The target is the HipA N-terminal subdomain 1 domain-containing protein from Clostridium, possibly just one domain of it. The binder is an antibody Fv, with residues numbered sequentially along each chain rather than by an antibody scheme.

Target sequence: MEHSLNLVWKNENGDSFNVGQLSFRSEKYYFQYDQEGVKKAKDSGFEPLPSFPRTNSKYFKEELFTTFRSWLGEKDHREHKEEVTLETLKNLGNGDFQLV

Starting binder: VH: QVQLVQSGAEVKKPGSSVKVSCKTSGGTFSDAAYNWVRQAPGQGPEWMGRVLPLYGTTNYAQKFQGRITITADKSTSTAYMELSSLTSEDTAIYYCARSYSEYQLSRLAYWGQGTLVTVSS VL: QSVLTQPPSASGTPGQRVTISCSGSSSNIGGHSVNWYQHLPGTAPKLLMSSNGKRASGVPARFSGSKSGTSASLAISGLRSEDEADYYCASLDMSTNAVVFGGGTKLTVL

Backbone model:
């Protein structure tokens, strides 16, 4: 079973870059930047996300990261405060970003 | 459509502080960072720092660390920059600039008209 | 001293092409995109170009930009008197996480 989503960033020209991966396993969320994708995206103006300031670090926590939780809030501020799964996050986007 | 309107010019004595305001209209206030850039006579622009209101986080240029405070008031859609311990070297036009987005914080898409701060004894 | 290096002045006659250079390092221009700003004295600065050469909305096609290595270039073709302004390059410096600017180029249309 697939337990990961790619974080895609689009520049102003519509070019897409895989800049990271969000995964869930062993009851934890993991995020890591894709080094090749970030290197290429920076030339188009990509900046590290505020919640993930170090591009060479691995991030993990038992709850969904605030960045992605805030994207859900923008789409449905009346949602139930329940646990969010990766299936719920598929195709979720904000600005130039999308989880795929 | 986004507009930034800054507070008026100020004349200050050495050792005092100045607080410049930057009121925004158009767009959503929290969807961007608010950067402060100054330009002293005969010099190029100098980035001072920024605030990202969505997360309440700040980033200051090392040169100003310890005497700059950048804040945002979501209820009034206004960003502020306060600079303390002023000297004549701080005489400059101070600009606020709104970033392109909450993710491209360093692309300064919209600028205020500037605020002249003169520091003299 | 500005982190990015620009010529302090440039000039041309109406209809000509002028190029303004901007030199940096691997921690800024070499590793991140370049933005250009136009500043007409007495007005707010204006974002002119982003992403090394993407024109901002409303900017005429006679403005173009490029980047190679640690250097960037702004070109203005078909020069007009209203192009007389100060021009600044800028980039994110990844080693300091700070925006860095060039010293500016005063363009005179003769």
């Amino acid at each position: 079973m697939e337990h990961s989503l790619n974080l895609v960033w689009k520049n102003e020209n519509g070019d897409s870059f895989n800049v990271g991966q969000l995964s869930f396993r062993s009851e934890k969320y993991y995020f890591q930047y894709d080094q090749e994708g970030v290197k290429k995206a920076k030339d188009s103006g990509f900046e590290p996300l505020p919640s993930f300031p170090r591009t060479n670090s691995k991030y993990f926590k038992e709850e969904l990261f605030t960045t992605f939780r805030s994207w859900l809030g923008e789409k449905d501020h009346r949602e139930h405060k329940e646990e969010v799964t990766l299936e719920t996050l598929k195709n979720l986007g904000n600005g130039d970003f999308q989880l795929v | 459509q986004v507009q930034l309107v800054q507070s008026g010019a100020e004349v200050k004595k050495p050792g005092s502080s100045v607080k410049v305001s930057c009121k925004t209209s158009g767009g959503t206030f929290s969807d961007a960072a608010y950067n402060w850039v100054r330009q002293a006579p005969g010099q190029g622009p100098e980035w001072m720092g920024r605030v990202l209101p969505l997360y309440g986080t700040t980033n200051y240029a090392q040169k100003f660390q310890g005497r700059i405070t950048i804040t945002a008031d979501k209820s009034t859609s206004t960003a502020y920059m306060e600079l303390s311990s002023l000297t004549s070297e701080d005489t400059a036009i101070y600009y606020c600039a709104r970033s392109y987005s909450e993710y491209q914080l360093s692309r300064l898409a919209y600028w205020g008209q500037g605020t002249l701060v003169t520091v003299s004894s | 001293q500005s982190v990015l290096t620009q010529p302090p002045s440039a000039s041309g006659t109406p209809g000509q092409r002028v190029t303004i250079s901007c030199s940096g390092s691997s921690s800024n221009i070499g590793g991140h995109s370049v933005n250009w700003y136009q500043h007409l004295p007495g007005t707010a600065p204006k974002l002119l170009m982003s992403s090394n050469g993407k024109r901002a909305s409303g900017v005429p096609a006679r403005f173009s930009g490029s980047k190679s290595g640690t250097s960037a270039s702004l070109a203005i073709s078909g020069l007009r008197s209203e192009d007389e302004a100060d021009y600044y390059c800028a980039s994110l410096d990844m080693s300091t996480n700070a925006v860095v600017f060039g010293g500016g180029t005063k363009l005179t249309v003769l």

The site centres on the target's loop from G45 to P53 and the helical K42, D43 and S44 before it. Around these lie target residues W9, E12, T66, T67, S70, W71, N94, D96 and F97. Every structure, gain, loss and tie described here is a computational estimate, not a measurement.

Problem: How does heavy-chain L52D, in CDR-H2, compare with the starting design?

Solution: It brings a large predicted loss. The leucine rests against target P50, while the aspartate candidate cannot be placed reliably on the target. A proline ring offers a charged group no partner, which probably makes aspartate costly here.

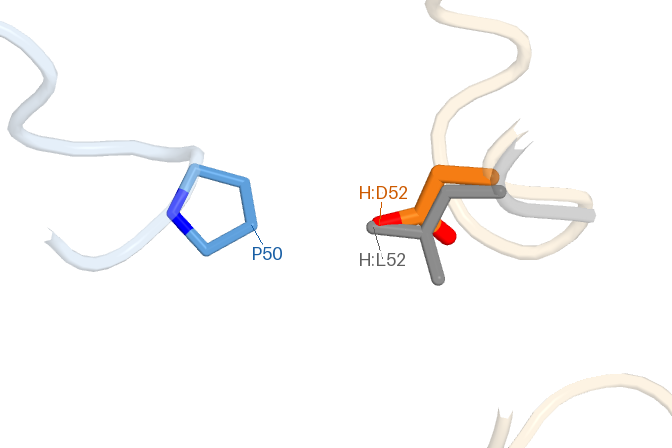
Heavy-chain L52D overlaid on the earlier pose near target P50, with the old side chain gray, the new one orange and target residues blue. Dashes in these pictures mark polar contacts in a single prediction; the text goes by what most predictions agree on, which may be fewer bonds.

Problem: What does heavy-chain L105P do in CDR-H3?

Solution: Predicted affinity is much higher, and this candidate becomes the running best. The leucine's backbone hydrogen bond to target E47 gives way to proline packing against that residue, and heavy-chain Q104 gains a hydrogen bond to the target's G45 backbone. Light-chain H32 loses its contacts with target G45 and F46, and light-chain M94 leaves target K42. Proline may stiffen the loop in a useful shape, since the contacts alone do not explain so large a gain.

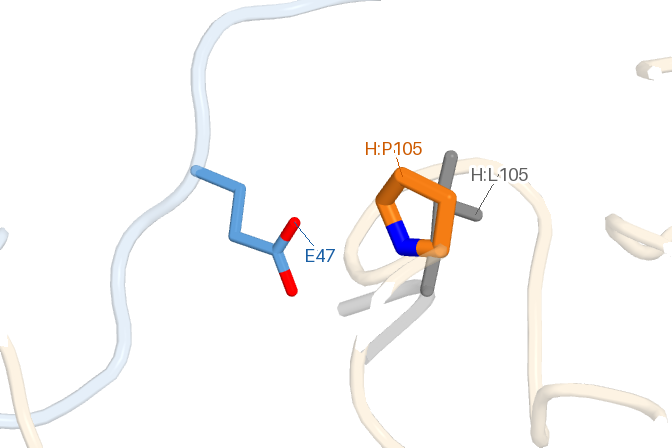
Heavy-chain L105P beside target E47.

Problem: How does the framework swap light-chain S50E fare?

Solution: The calculation strongly disfavors it. The serine hydrogen-bonds to target E12, whereas the glutamate leaves the binding pose uncertain. Putting a longer, negative side chain beside a target acid probably causes repulsion.

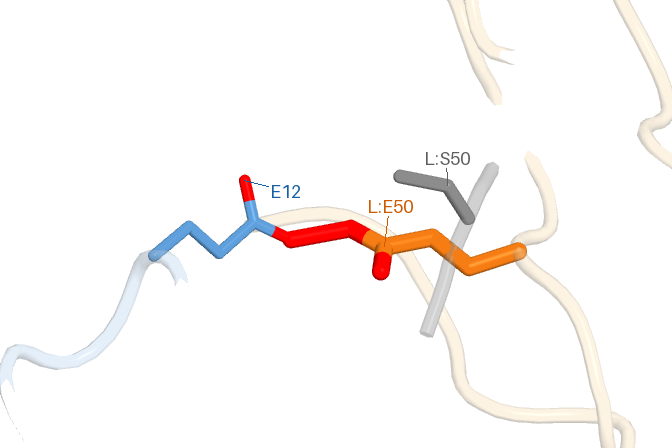
Light-chain S50E beside target E12.

Problem: What follows from heavy-chain E102F in CDR-H3?

Solution: The candidate is far inferior by the score. The glutamate only grazes target P50, yet no dependable pose emerges with phenylalanine. Lost contacts cannot account for this, though the bulky ring might crowd the interface or distort the loop.

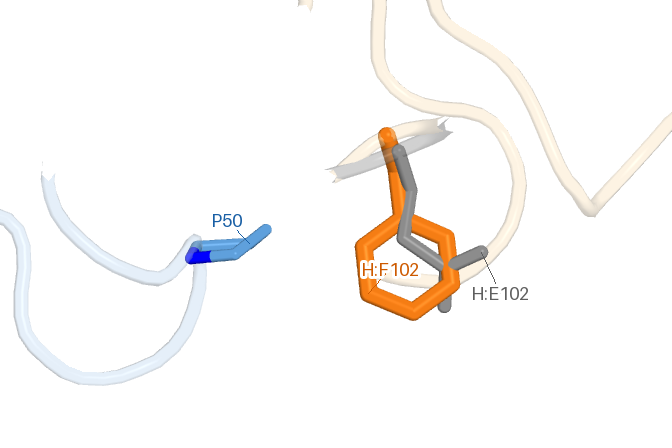
Heavy-chain E102F overlaid on the earlier pose near target P50.

Problem: How does heavy-chain L52E/Y103F/S106M, spanning CDR-H2 and CDR-H3, compare?

Solution: Predicted affinity falls steeply, with no reliable pose. In the running best, heavy-chain L52 lies against target P50, and heavy-chain S106 bonds to target E47 through both backbone and side chain. Heavy-chain Y103 packs against target L49 and F97 and hydrogen-bonds to target W71 and N94. The swaps add a charge beside the proline and remove two bonding hydroxyls, so none can be blamed individually.

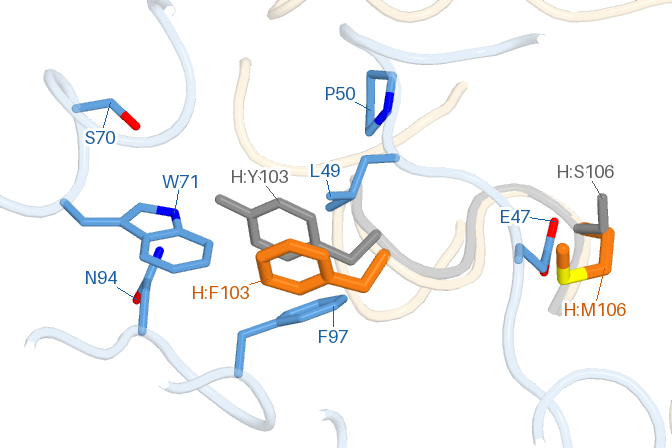
Heavy-chain Y103F/S106M overlaid on the earlier pose, with target E47, L49, P50, W71, N94 and F97.

Problem: What happens with heavy-chain S106H alone, in CDR-H3?

Solution: A large predicted loss follows. Serine holds target E47 by backbone and side-chain hydrogen bonds, but the histidine candidate finds no convincing placement. Histidine can also donate a hydrogen bond, so the likely trouble is its size and geometry.

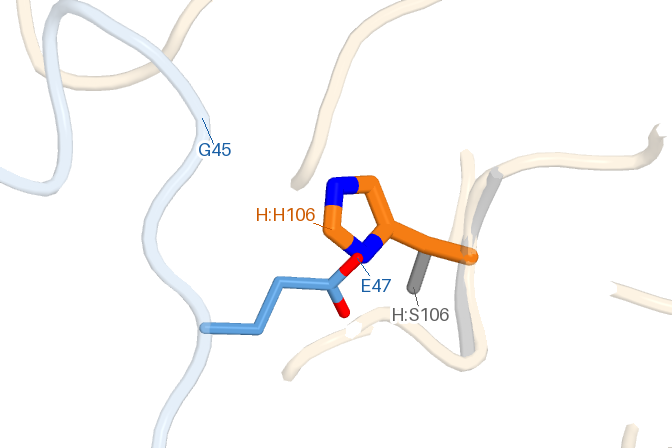
Heavy-chain S106H overlaid on the earlier pose near target G45 and E47.

Problem: How does CDR-H3 respond to heavy-chain E102M/Y103A/R107N?

Solution: This combination is heavily disfavored by the calculation, and its pose is unresolved. Alanine removes the tyrosine that reaches target L49, W71, N94 and F97. Asparagine removes the charge behind the arginine's salt bridge with target E12, and methionine replaces a residue that scarcely meets target P50. The first two look costly, but their shares cannot be separated.

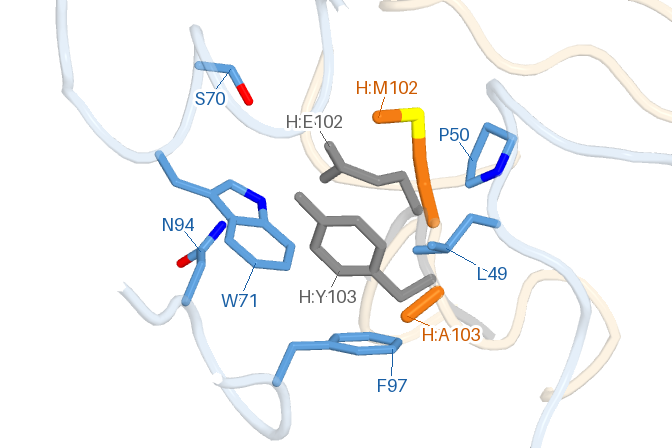
Heavy-chain Y103A/E102M overlaid on the earlier pose, with target L49, P50, W71, N94 and F97.

Problem: What is the effect of heavy-chain Q104S in CDR-H3?

Solution: Predicted affinity is essentially unchanged, so the glutamine stays. Its hydrogen bond to the target's G45 backbone disappears, and the shorter serine merely brushes target E47. That bond appears to contribute little.

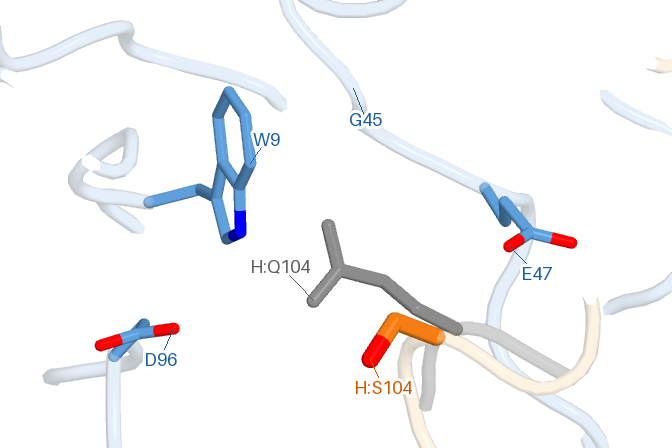
Heavy-chain Q104S among target W9, G45, E47 and D96.

Problem: How does heavy-chain P105Y in CDR-H3 fare together with light-chain H32F/M94D in CDR-L1 and CDR-L3?

Solution: The result is a predicted gain, and all three swaps enter the running best. Where proline only packed against target E47, tyrosine also bonds to it through the backbone, packs against target P50 and hydrogen-bonds to the target's P48 backbone. Light-chain F32 lies against target K42 as histidine did. Light-chain D94 forms a salt bridge with that lysine, where methionine had no stable contact.

Elsewhere, heavy-chain Y55 gains packing on target T66, heavy-chain L52 leaves target P50, and light-chain S50 and S51 lose their bonds to target E12. The tyrosine and the charge pair are both plausible contributors, but the credit belongs to the set.

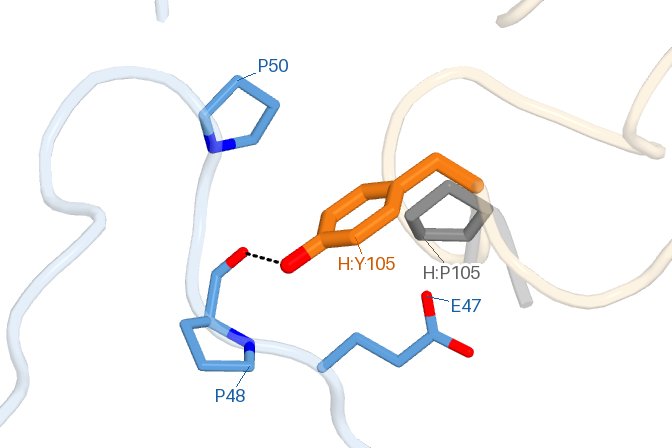
Heavy-chain P105Y with target E47, P48 and P50.

Problem: What does heavy-chain S106H do in this altered CDR-H3?

Solution: It is far inferior by the score. Serine still makes both hydrogen bonds to target E47, and histidine again leaves no trustworthy pose. Seeing this in two backgrounds strengthens the inference that the position needs a small hydrogen-bonding residue.

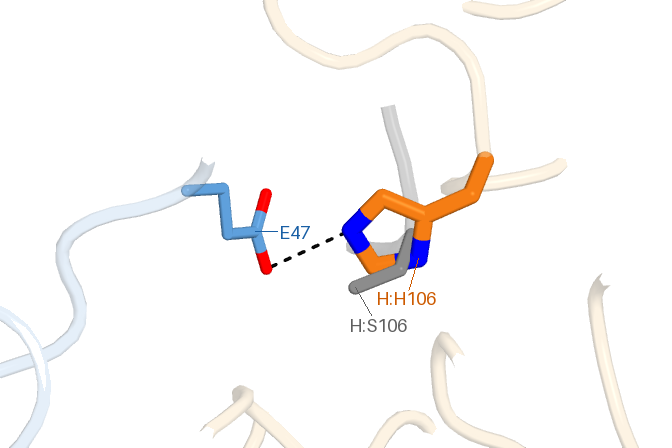
Heavy-chain S106H beside target E47.

Problem: How does heavy-chain Y103H in CDR-H3, with light-chain G31S/F32Y in CDR-L1, compare?

Solution: The calculation rates it about even, and the running best stands. Histidine keeps the packing on target F97, gives up target L49 and the bonds to target W71 and N94, and instead packs against N94 and bonds to target D96. Light-chain Y32 touches target K42 and adds P48, while light-chain position 31 stays peripheral.

Heavy-chain Y55 shifts from target T66 to T67 and S70 and bonds to target W71. Heavy-chain Q104 and light-chain S33 lose their bonds to the target's backbone. These gains and losses may roughly cancel.

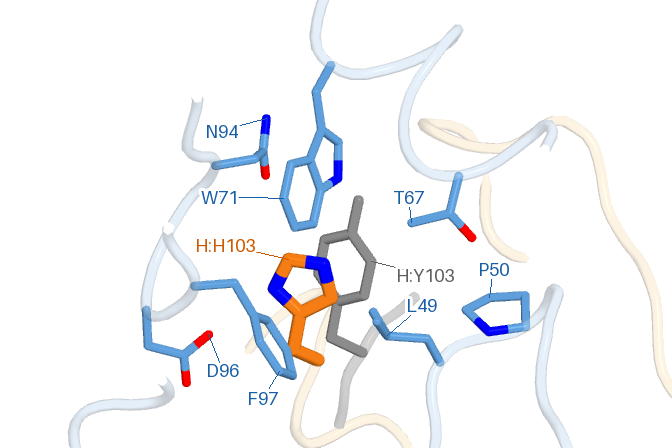
Heavy-chain Y103H among target L49, W71, N94, D96 and F97.

Problem: What comes of heavy-chain Y105V in CDR-H3 with light-chain S51H/K54Y in CDR-L2?

Solution: Predicted affinity is lower. Valine keeps the backbone bond to target E47 but loses the tyrosine's packing on target E47 and P50 and its bond to P48. Heavy-chain Y103 also loses its bond to target N94, though heavy-chain L52 regains target P50.

Light-chain H51, replacing a serine with only glancing contacts, bonds to the target's D43 backbone as light-chain N52 moves from there to target S44. Light-chain Y54 rests on target E12 as lysine did, but without the complementary charge. The smaller valine is a plausible cause, though it is not isolated.

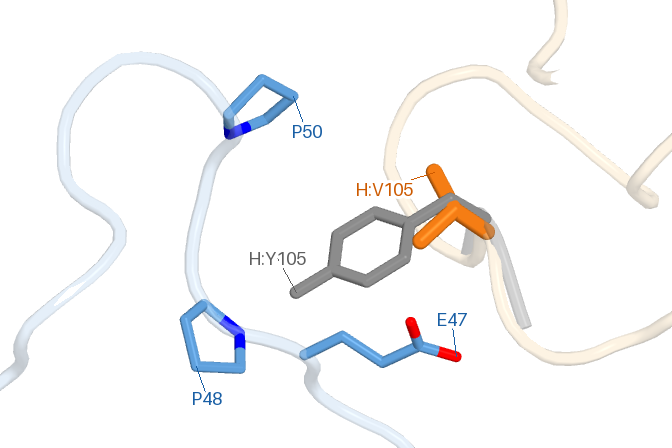
Heavy-chain Y105V with target E47, P48 and P50.

Problem: How does light-chain G30N in CDR-L1 fare?

Solution: It is disfavored by the calculation. Glycine and asparagine both barely reach target D43, so the contacts give no explanation. The loop may prefer glycine's backbone freedom.

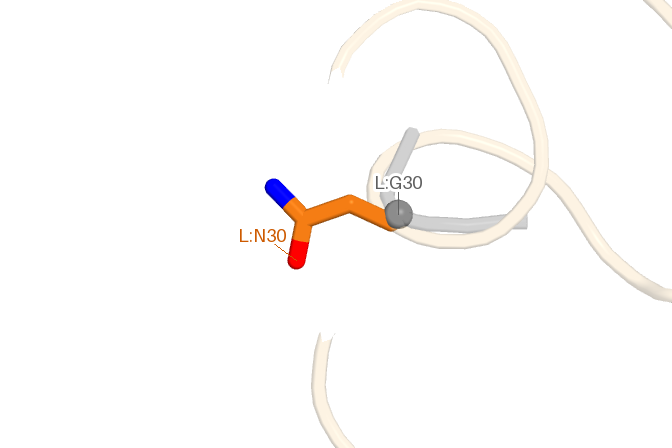
Light-chain G30N, with no target residue near enough to draw.

Problem: What does heavy-chain Q104Y do in CDR-H3?

Solution: The candidate is superior by the score and becomes the running best. Glutamine's bond to the target's G45 backbone is replaced by hydrogen bonds to target W9 and D96 and packing against target W9 and E47. Heavy-chain R107 now bonds to that G45 backbone, heavy-chain L52 returns to target P50, and heavy-chain Y105 adds packing on target P48. A large ring with a polar tip seems to fill space that glutamine and serine both leave unused.

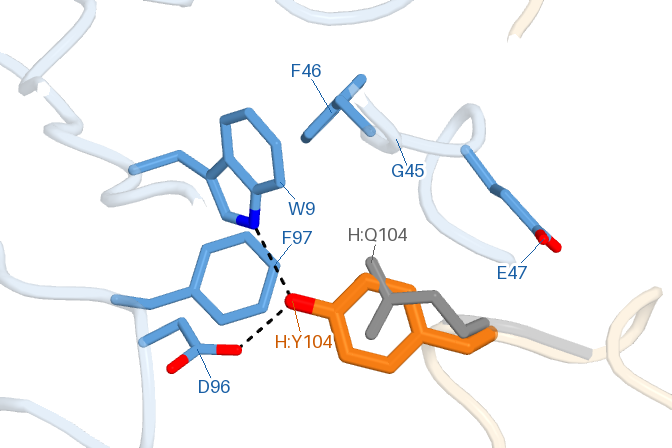
Heavy-chain Q104Y among target W9, G45, E47 and D96.

Problem: What is the effect of light-chain F32R in CDR-L1?

Solution: There is no clear predicted gain or loss, and phenylalanine is kept. Arginine still packs against target K42, but loses target P48 and brings a positive charge close to the lysine. The contacts suggest a penalty that does not appear, perhaps because flexible side chains and water soften the repulsion.

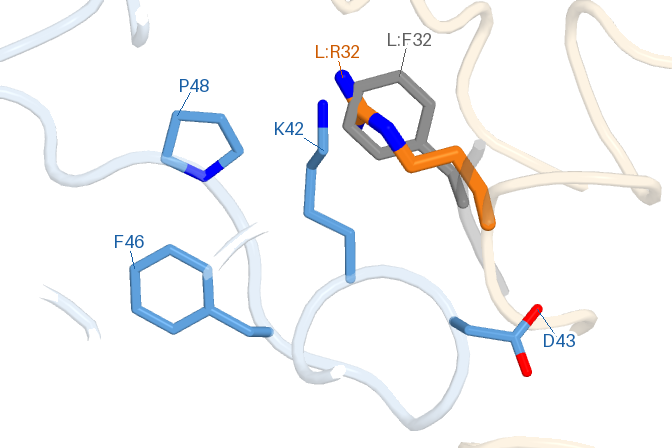
Light-chain F32R with target K42, D43, F46 and P48.

Problem: How does light-chain G31P in CDR-L1 compare?

Solution: The two designs are about level by the score, so glycine stays. Glycine only skims target K42 and D43, while proline's backbone hydrogen-bonds to that of D43. An extra bond at this edge apparently adds little.

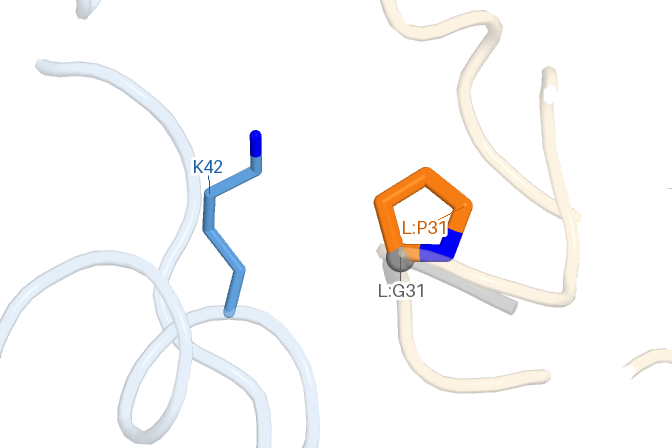
Light-chain G31P near target K42.

Problem: What follows from heavy-chain Y105F in CDR-H3?

Solution: Predicted affinity drops sharply. Phenylalanine retains the packing on target P50 but none of the tyrosine's bonds or packing with target E47 and P48. Heavy-chain Y103 loses its bond to target N94, Y104 its packing on target W9, and S106 its backbone bond to target E47. New contacts from heavy-chain Y55 to target T67 and heavy-chain E102 to target P50 do not compensate.

Only a hydroxyl is removed, so its bond to the target's P48 backbone probably seats the ring and its neighbors. Proline did well here without one, presumably by shaping the loop differently.

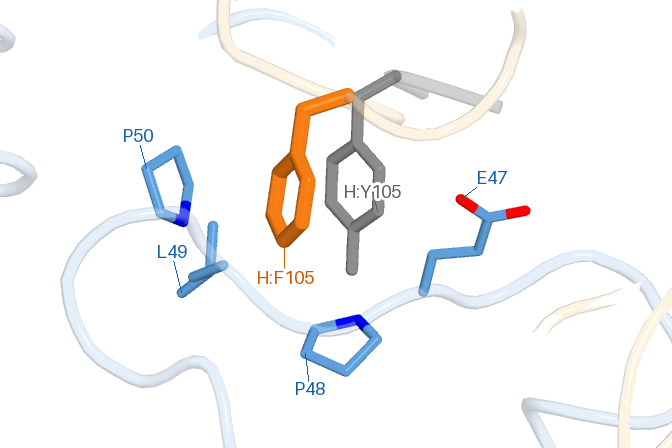
Heavy-chain Y105F with target E47, P48, L49 and P50.

Problem: How does heavy-chain E102V in CDR-H3 fare?

Solution: Predicted affinity holds about steady, and the swap is not carried forward. Both residues hardly touch target P50, and heavy-chain Y103 loses its bond to target N94 at no evident cost. The glutamate's charge seems dispensable, which suggests that phenylalanine's problem here is bulk.

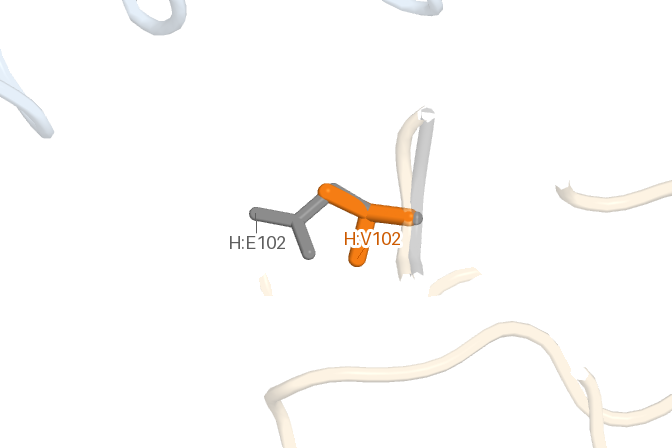
Heavy-chain E102V, with no target residue near enough to draw.

The best design overall carries heavy-chain Q104Y/L105Y and light-chain H32F/M94D. It is far superior to the start by the score, and its interface is modelled with confidence.

Final binder: VH: QVQLVQSGAEVKKPGSSVKVSCKTSGGTFSDAAYNWVRQAPGQGPEWMGRVLPLYGTTNYAQKFQGRITITADKSTSTAYMELSSLTSEDTAIYYCARSYSEYYYSRLAYWGQGTLVTVSS VL: QSVLTQPPSASGTPGQRVTISCSGSSSNIGGFSVNWYQHLPGTAPKLLMSSNGKRASGVPARFSGSKSGTSASLAISGLRSEDEADYYCASLDDSTNAVVFGGGTKLTVL

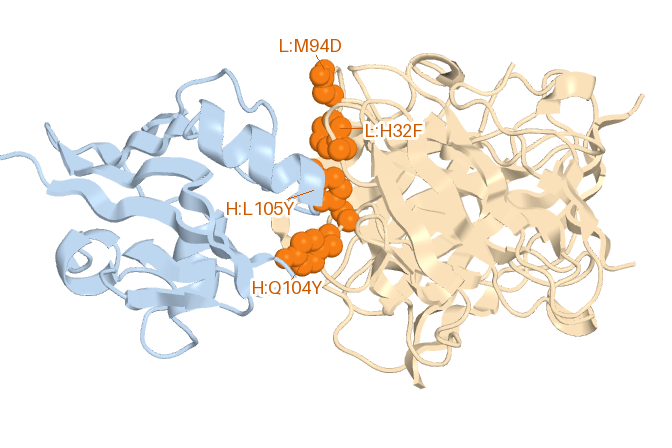
The whole final complex, with the target pale blue, the binder pale orange and side chains that differ from the start as orange spheres.

The predictions favor a CDR-H3 that combines rings with hydroxyls. Tyrosine at heavy-chain 104 reaches target W9 and D96, and tyrosine at heavy-chain 105 covers target E47, P48 and P50 while bonding to the backbone. Small, polar heavy-chain S106 holds target E47. Heavy-chain Y103 spans target L49, W71, N94 and F97, although histidine is tolerated there alongside other swaps. Heavy-chain L52 and Y55 supply nonpolar cover for target P50.

On the light-chain side, the calculation accepts varied residues at positions 31 and 32. Light-chain S33 and N52 bond to the target's K42 and D43 backbone, and light-chain K67 pairs with target D43. Light-chain D94 belongs to a favored combination, but its salt bridge is not among the final contacts.

The predictions argue against acids at heavy-chain 52, beside target P50, and light-chain 50, beside target E12. They also disfavor bulky rings at heavy-chain 102 and 106, asparagine for light-chain G30, and removing the hydroxyl from heavy-chain Y105.